Designing a small helical binder for a viral N-acetyltransferase

This site mixes oily leucine and isoleucine side chains with charged groups and exposed loop backbone. A binder has to cover the nonpolar surface without leaving polar groups stranded away from water.

The target: MFSVKYFPNVDIDLLAEMASRLYDSYEYPRLEFSKREYLERVLLEGTTGSMFMCFEGDTPVGGITVSESMYDMHFNGTGQHVLNFVVLPHKHSAKIVRLLLNEHRTTLIRGGKDTWYSTTHRRDFYTLTTKYWRINV

The starting binder, a 63-residue minibinder: MKSFKEIFKELLELSLKGKSEEEIKAFLKKNGITKSFIRYLFKNPESFSRFIYRLYKIFFKNE

All structures are modelled, and each effect on binding is a computed judgement of the interface rather than a measurement. Every trial edits the reference, the best binder so far, which stays the same unless a replacement is stated.

Problem 1. The edits are N31Q/I58A/N62Q. Binder N31 hydrogen-bonds through backbone to target R36, I58 rests on target I12 and T47, and N62 grazes target N9. Would binding become poorer?

Solution. No, it is predicted to be about as good. Binder Q31 keeps its bond, A58 makes little contact, and Q62 bonds to target N9's backbone. Bulk at 58 seems dispensable, unless the other edits compensate.

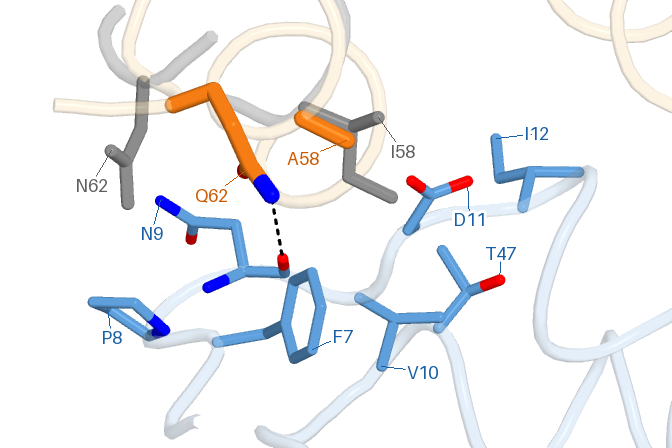
I58A/N62Q near target N9, V10, I12 and T47, with old side chains gray, new ones orange and target residues blue. In every panel, a dashed line is a polar contact in that particular model; some don't hold up in repeat predictions, and the text doesn't count them.

Problem 2. In F51L/R54F/K57H, binder F51 starts against target L44 and T47. R54 bonds to the target's T47–G49 backbone and pairs with its E68, while K57 skims target N9 and E68. What is the consequence?

Solution. Reduced predicted binding. Binder L51 and H57 hardly reach the target. F54 makes contact but cannot supply arginine's hydrogen bonds or salt bridge, a likely cost.

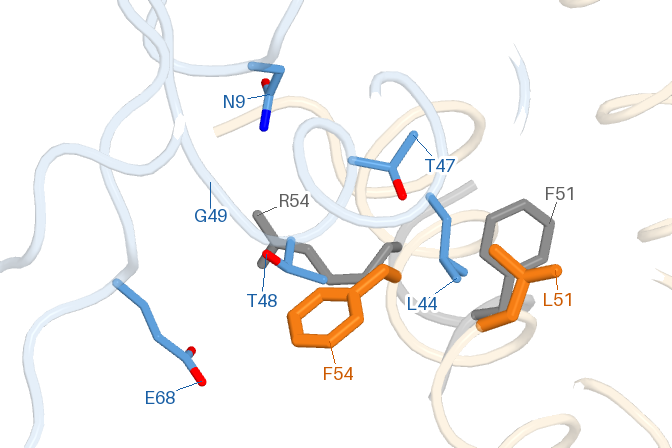
R54F/F51L beside target L44, T47, T48 and E68.

Problem 3. I7Q/I58V alters binder I7, which brushes target R36, and I58, on target I12 and T47. Beneficial, detrimental or neutral?

Solution. Strongly detrimental in the prediction, with no reliable bound arrangement. Since alanine was tolerated at 58, polar Q7 may be unsettling the binder's own fold.

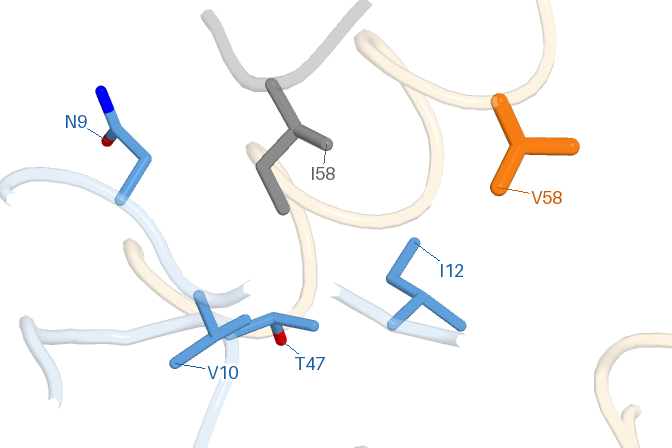
I58V laid onto the reference pose, near target I12 and T47.

Problem 4. T34V/F59N changes binder T34, which hydrogen-bonds to target E40, and F59, which covers target I12. Is binding lost?

Solution. Yes, predicted binding declines. Binder V34 keeps the backbone bond but lacks the hydroxyl for the side-chain one, and N59 has no lasting contact. Either loss could matter.

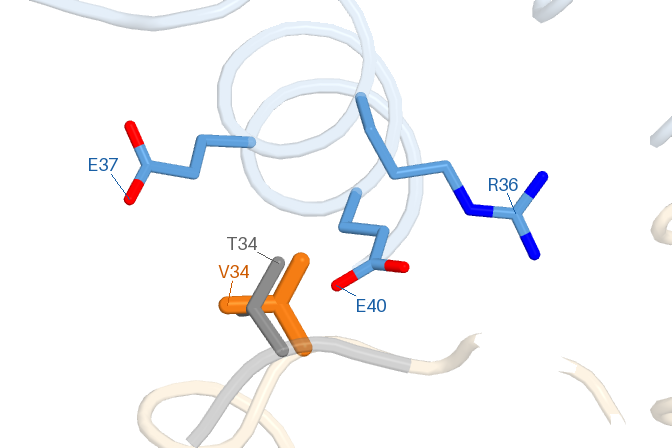
T34V beside target R36, E37 and E40.

Problem 5. Take F4L/F37Y. Binder F4 lies across target R36, L39, E40 and L43, and F37 against target E40 and L44. How does the variant compare with the reference?

Solution. It is predicted far behind, with its placement uncertain. Leucine may underfill F4's broad seat, or tyrosine's hydroxyl may fit poorly.

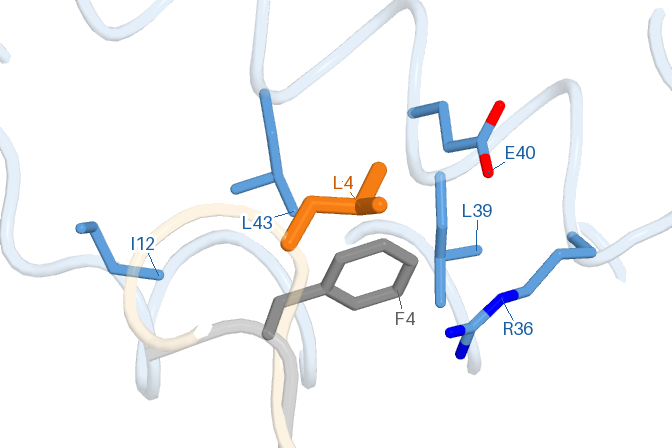
F4L laid onto the reference pose, among target R36, L39, E40 and L43.

Problem 6. In F8A/Y40H/I58T, binder F8 starts on target I12 and L43, Y40 on target L44, and I58 on target I12 and T47. Would you regret ordering it?

Solution. Probably: predicted binding is far worse, and no convincing complex emerges. Stripping nonpolar cover from these target residues is a plausible cause.

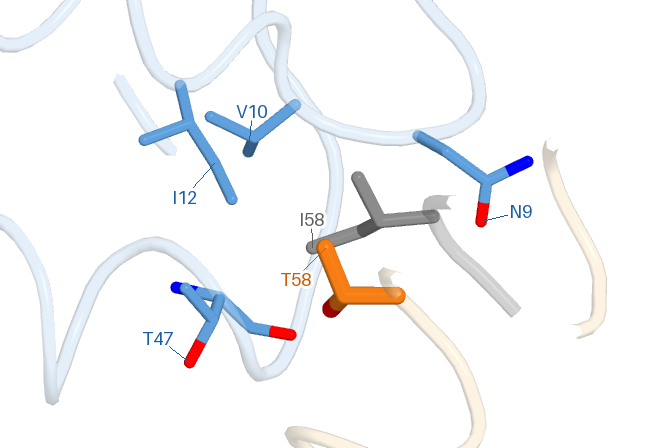
I58T near target V10, I12 and T47.

Problem 7. Suppose K5L/F8D/I33N is present. Binder K5 meets target I12 and D13, F8 covers target I12 and L43, and I33 grazes target R36 and E40. Would binding be poorer?

Solution. Yes, much poorer by prediction, with no settled docking. Aspartate against an oily patch is the chemical suspect, since burying charge is costly.

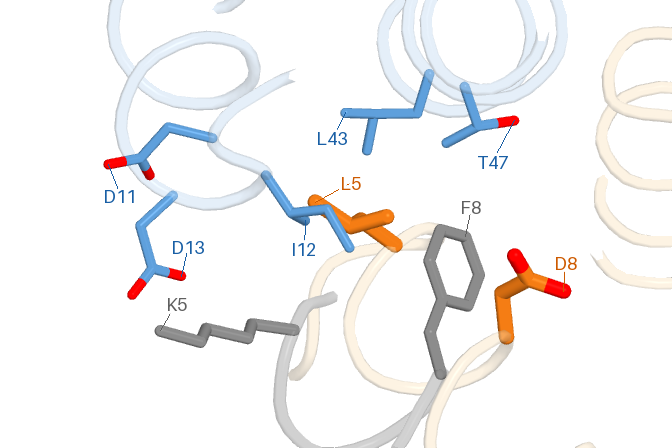
F8D/K5L laid onto the reference pose, near target I12, D13 and L43.

Problem 8. F37Y/I58Y/F59Y puts tyrosines where binder F37 meets target E40 and L44, and where I58 and F59 meet target I12. What follows for binding?

Solution. A large predicted reduction, without a trustworthy complex. Added bulk and hydroxyls may not suit these largely nonpolar contacts.

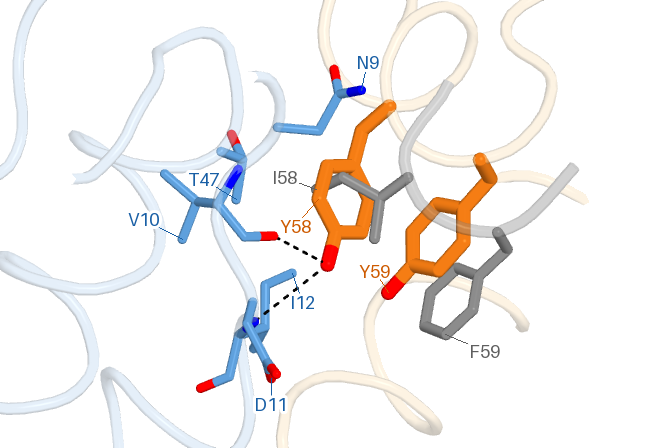
I58Y/F59Y near target V10, I12 and T47.

Problem 9. F4W/F8D/K57R replaces binder F4 and F8, which share target L43, and K57, at the fringe of target N9 and E68. Beneficial, detrimental or neutral?

Solution. Predicted to be very detrimental, with the binder's position unresolved. Binder D8 is again suspect, though tryptophan could also crowd its seat.

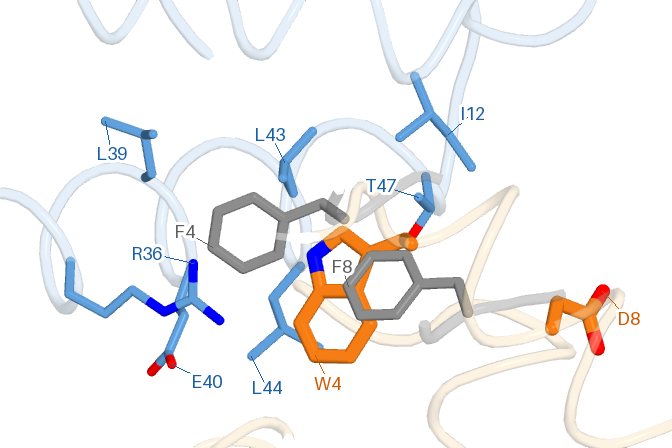
F4W/F8D laid onto the reference pose, near target I12, L39 and L43.

Problem 10. K5R/I33A changes binder K5, against target I12 and D13, and I33, lightly touching target R36 and E40. Is binding lost?

Solution. No, a large gain is predicted, and this becomes the reference. Both positions keep the same partners, so the contacts do not explain it. Arginine may suit acidic target D13 better, but neither edit is tested alone.

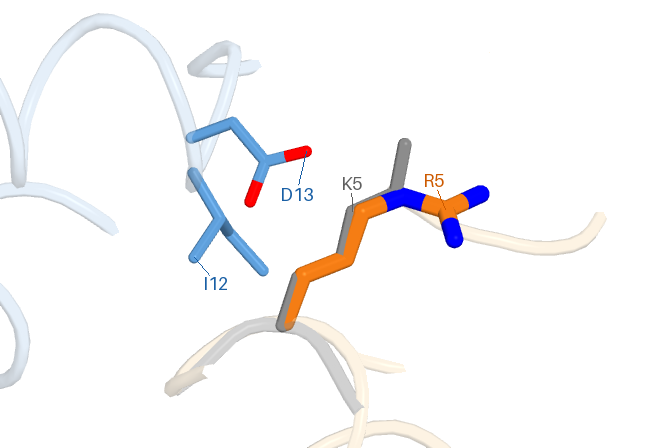
K5R beside target I12 and D13.

Problem 11. In Y40R/K61I, binder Y40 starts on target L44, and K61 skims target N9. How does this stack up against the reference?

Solution. Roughly level in the prediction. Binder R40 still lies on target L44, despite the like charge of target R41 nearby, while I61 has no persistent contact. A ring at 40 appears unnecessary.

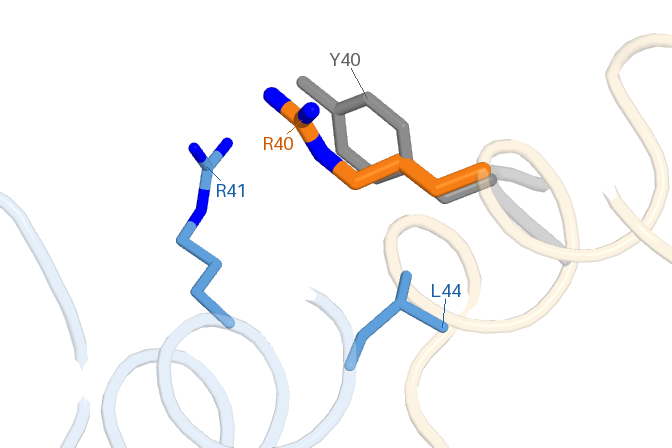
Y40R beside target R41 and L44.

Problem 12. Consider F8V/S36Y/I58L. Binder F8 and I58 both meet target I12, and S36 brushes target R41. Is this an order to regret?

Solution. Probably, as predicted binding drops sharply and no dependable placement is found. Valine may be too short at 8, although the other edits could contribute.

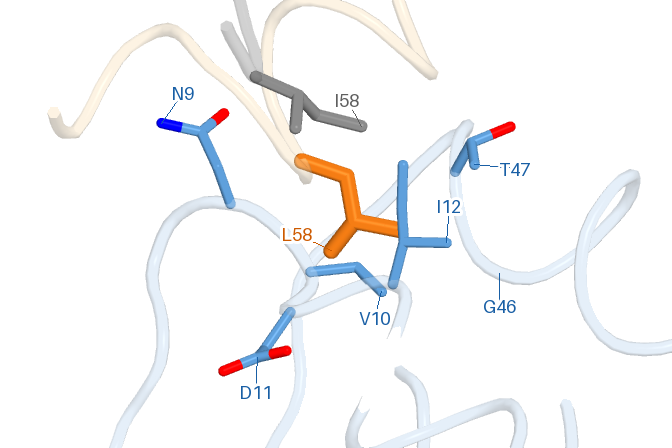
I58L laid onto the reference pose, near target I12 and T47.

Problem 13. Suppose A33M/Y40Q/E63Q is made. Binder A33 grazes target R36 and E40, Y40 rests on target L44, and E63 has a backbone bond to target N9. Would binding suffer?

Solution. No, it is predicted to improve, giving a new reference. Binder M33 settles against target E40, Q40 keeps target L44, and Q63 loses its bond. Binder R54 adds bonds to target N9 and the P8 backbone. These may outweigh the contacts shed by binder T34 and I58.

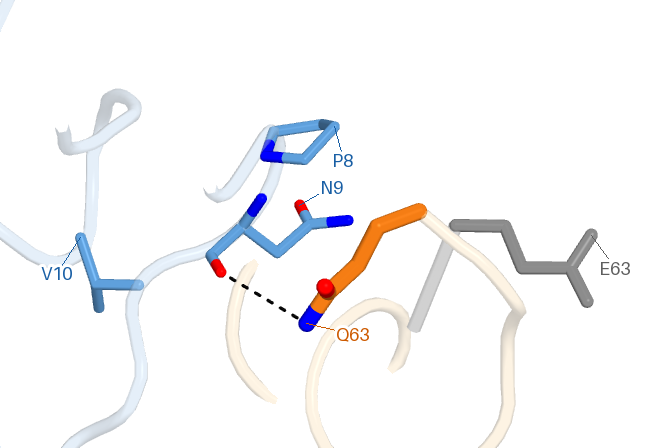
E63Q near target P8, N9 and V10.

Problem 14. R5Q/F51Y/Q63I alters binder R5, on target I12 and D13, F51, on target L44 and T47, and Q63, skimming target P8–V10. What is the consequence?

Solution. Greatly reduced predicted binding, even though binder Q5 and Y51 gain hydrogen bonds to target D13 and T47 respectively. Binder I63 drifts off, and R54 loses its bonds to target P8 and N9. That loss, or the missing charge at 5, may be responsible.

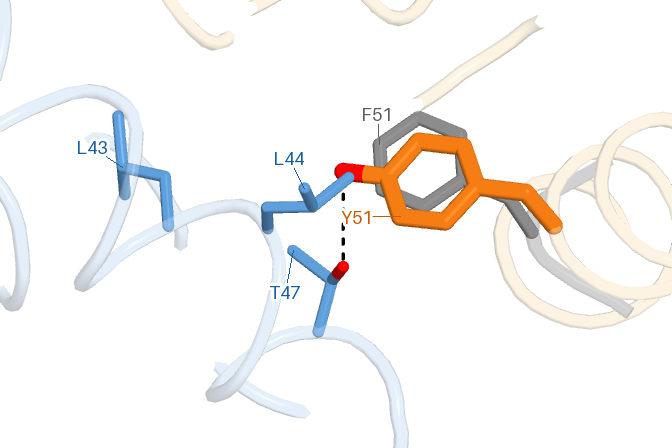
F51Y beside target L43, L44 and T47.

Problem 15. F8Y/R54K changes binder F8, on target I12 and L43, and R54, bonded to target N9 and the backbone of target P8, T47 and G49. Which label fits: beneficial, detrimental or neutral?

Solution. Detrimental, as modelled. Binder Y8 loses target L43, and K54 pairs with target E68 but makes none of those hydrogen bonds. Charge alone seems not to replace arginine's branched set of donors.

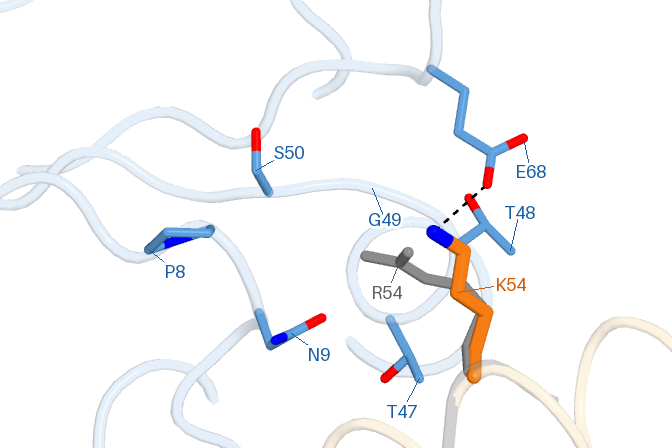
R54K among target P8, N9, T47, G49 and E68.

Problem 16. In F4R/N31D/R50K, binder F4 starts across target R36, L39, E40 and L43. N31 has a backbone bond to target R36, and R50 pairs with target E68. Is binding lost?

Solution. Yes, predicted binding falls steeply, leaving no credible docked structure. Arginine at 4 would plausibly bury charge against the target's leucines, near its R36.

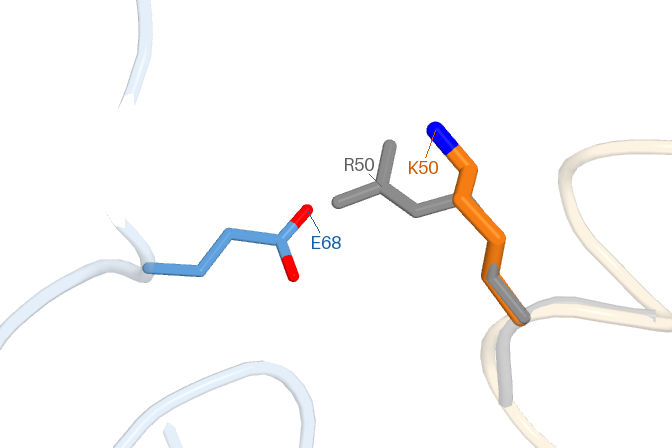
R50K laid onto the reference pose, beside target E68.

Problem 17. F37W/R54N/Q63R replaces binder F37, on target E40 and L44, R54, bonded to target P8, N9, T47 and G49, and Q63, grazing target P8–V10. Where does it stand against the reference?

Solution. Far behind in the prediction. Binder W37 adds a bond to target E40's backbone, but N54 only touches target T47, and R63 has no stable contact. Asparagine is probably too short to bridge the target's loops.

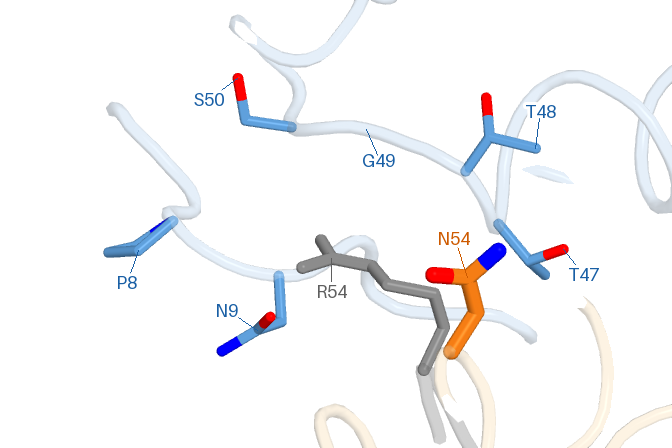
R54N near target P8, N9, T47 and G49.

Problem 18. F8Y/F59L changes binder F8, on target I12 and L43, and F59, also on target I12. Would you regret ordering it?

Solution. Probably, since predicted binding is far worse. Binder Y8 keeps both partners, but L59 hardly reaches target I12. Binder R50 also loses target E68, and R54 its bond to target P8. Thinner cover of target I12 may contribute.

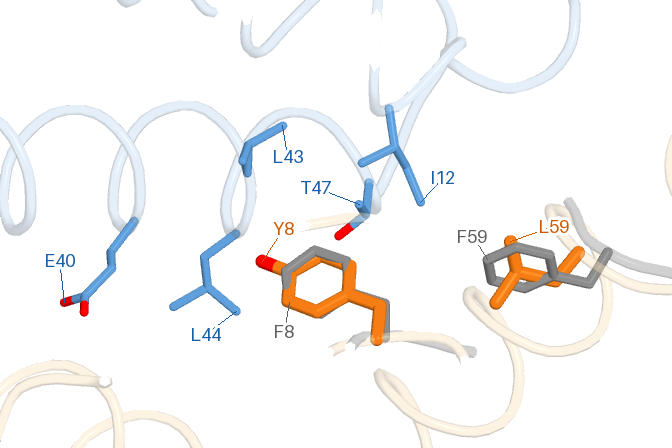
F8Y/F59L near target I12 and L43.

The best design comes from trial 13 and carries K5R/I33M/Y40Q/E63Q relative to the start. Its modelled interface is confident, and its predicted binding is far better.

Its sequence: MKSFREIFKELLELSLKGKSEEEIKAFLKKNGMTKSFIRQLFKNPESFSRFIYRLYKIFFKNQ

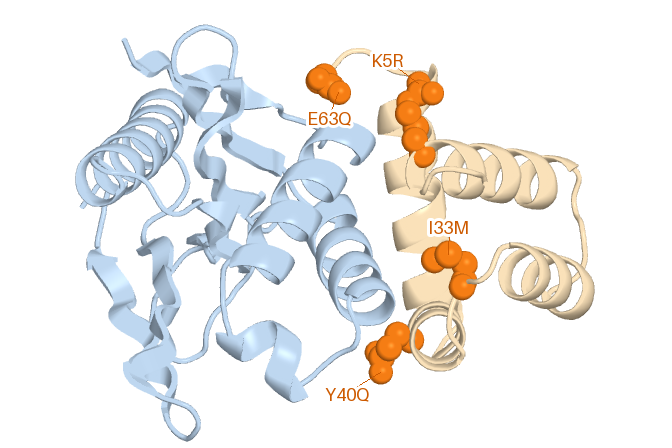
The final complex, target pale blue and binder pale orange, with side chains that differ from the start as orange spheres.

The predictions favor phenylalanines at binder positions 4, 8, 37, 51 and 59, covering target I12, L39, L43, L44 and T47. They favor arginine at binder 54 to bond with the target's loop backbone, arginine at 5 beside target D13, and threonine at 34 for target E40. Binder 33 accepts alanine or methionine, 40 accepts long polar side chains, and 58 can apparently be small.

The changes to avoid are charges on the nonpolar patch, smaller or hydroxyl-bearing replacements for the phenylalanines, and loss of binder R54. Because edits always come in groups, each of these preferences is an inference from combinations.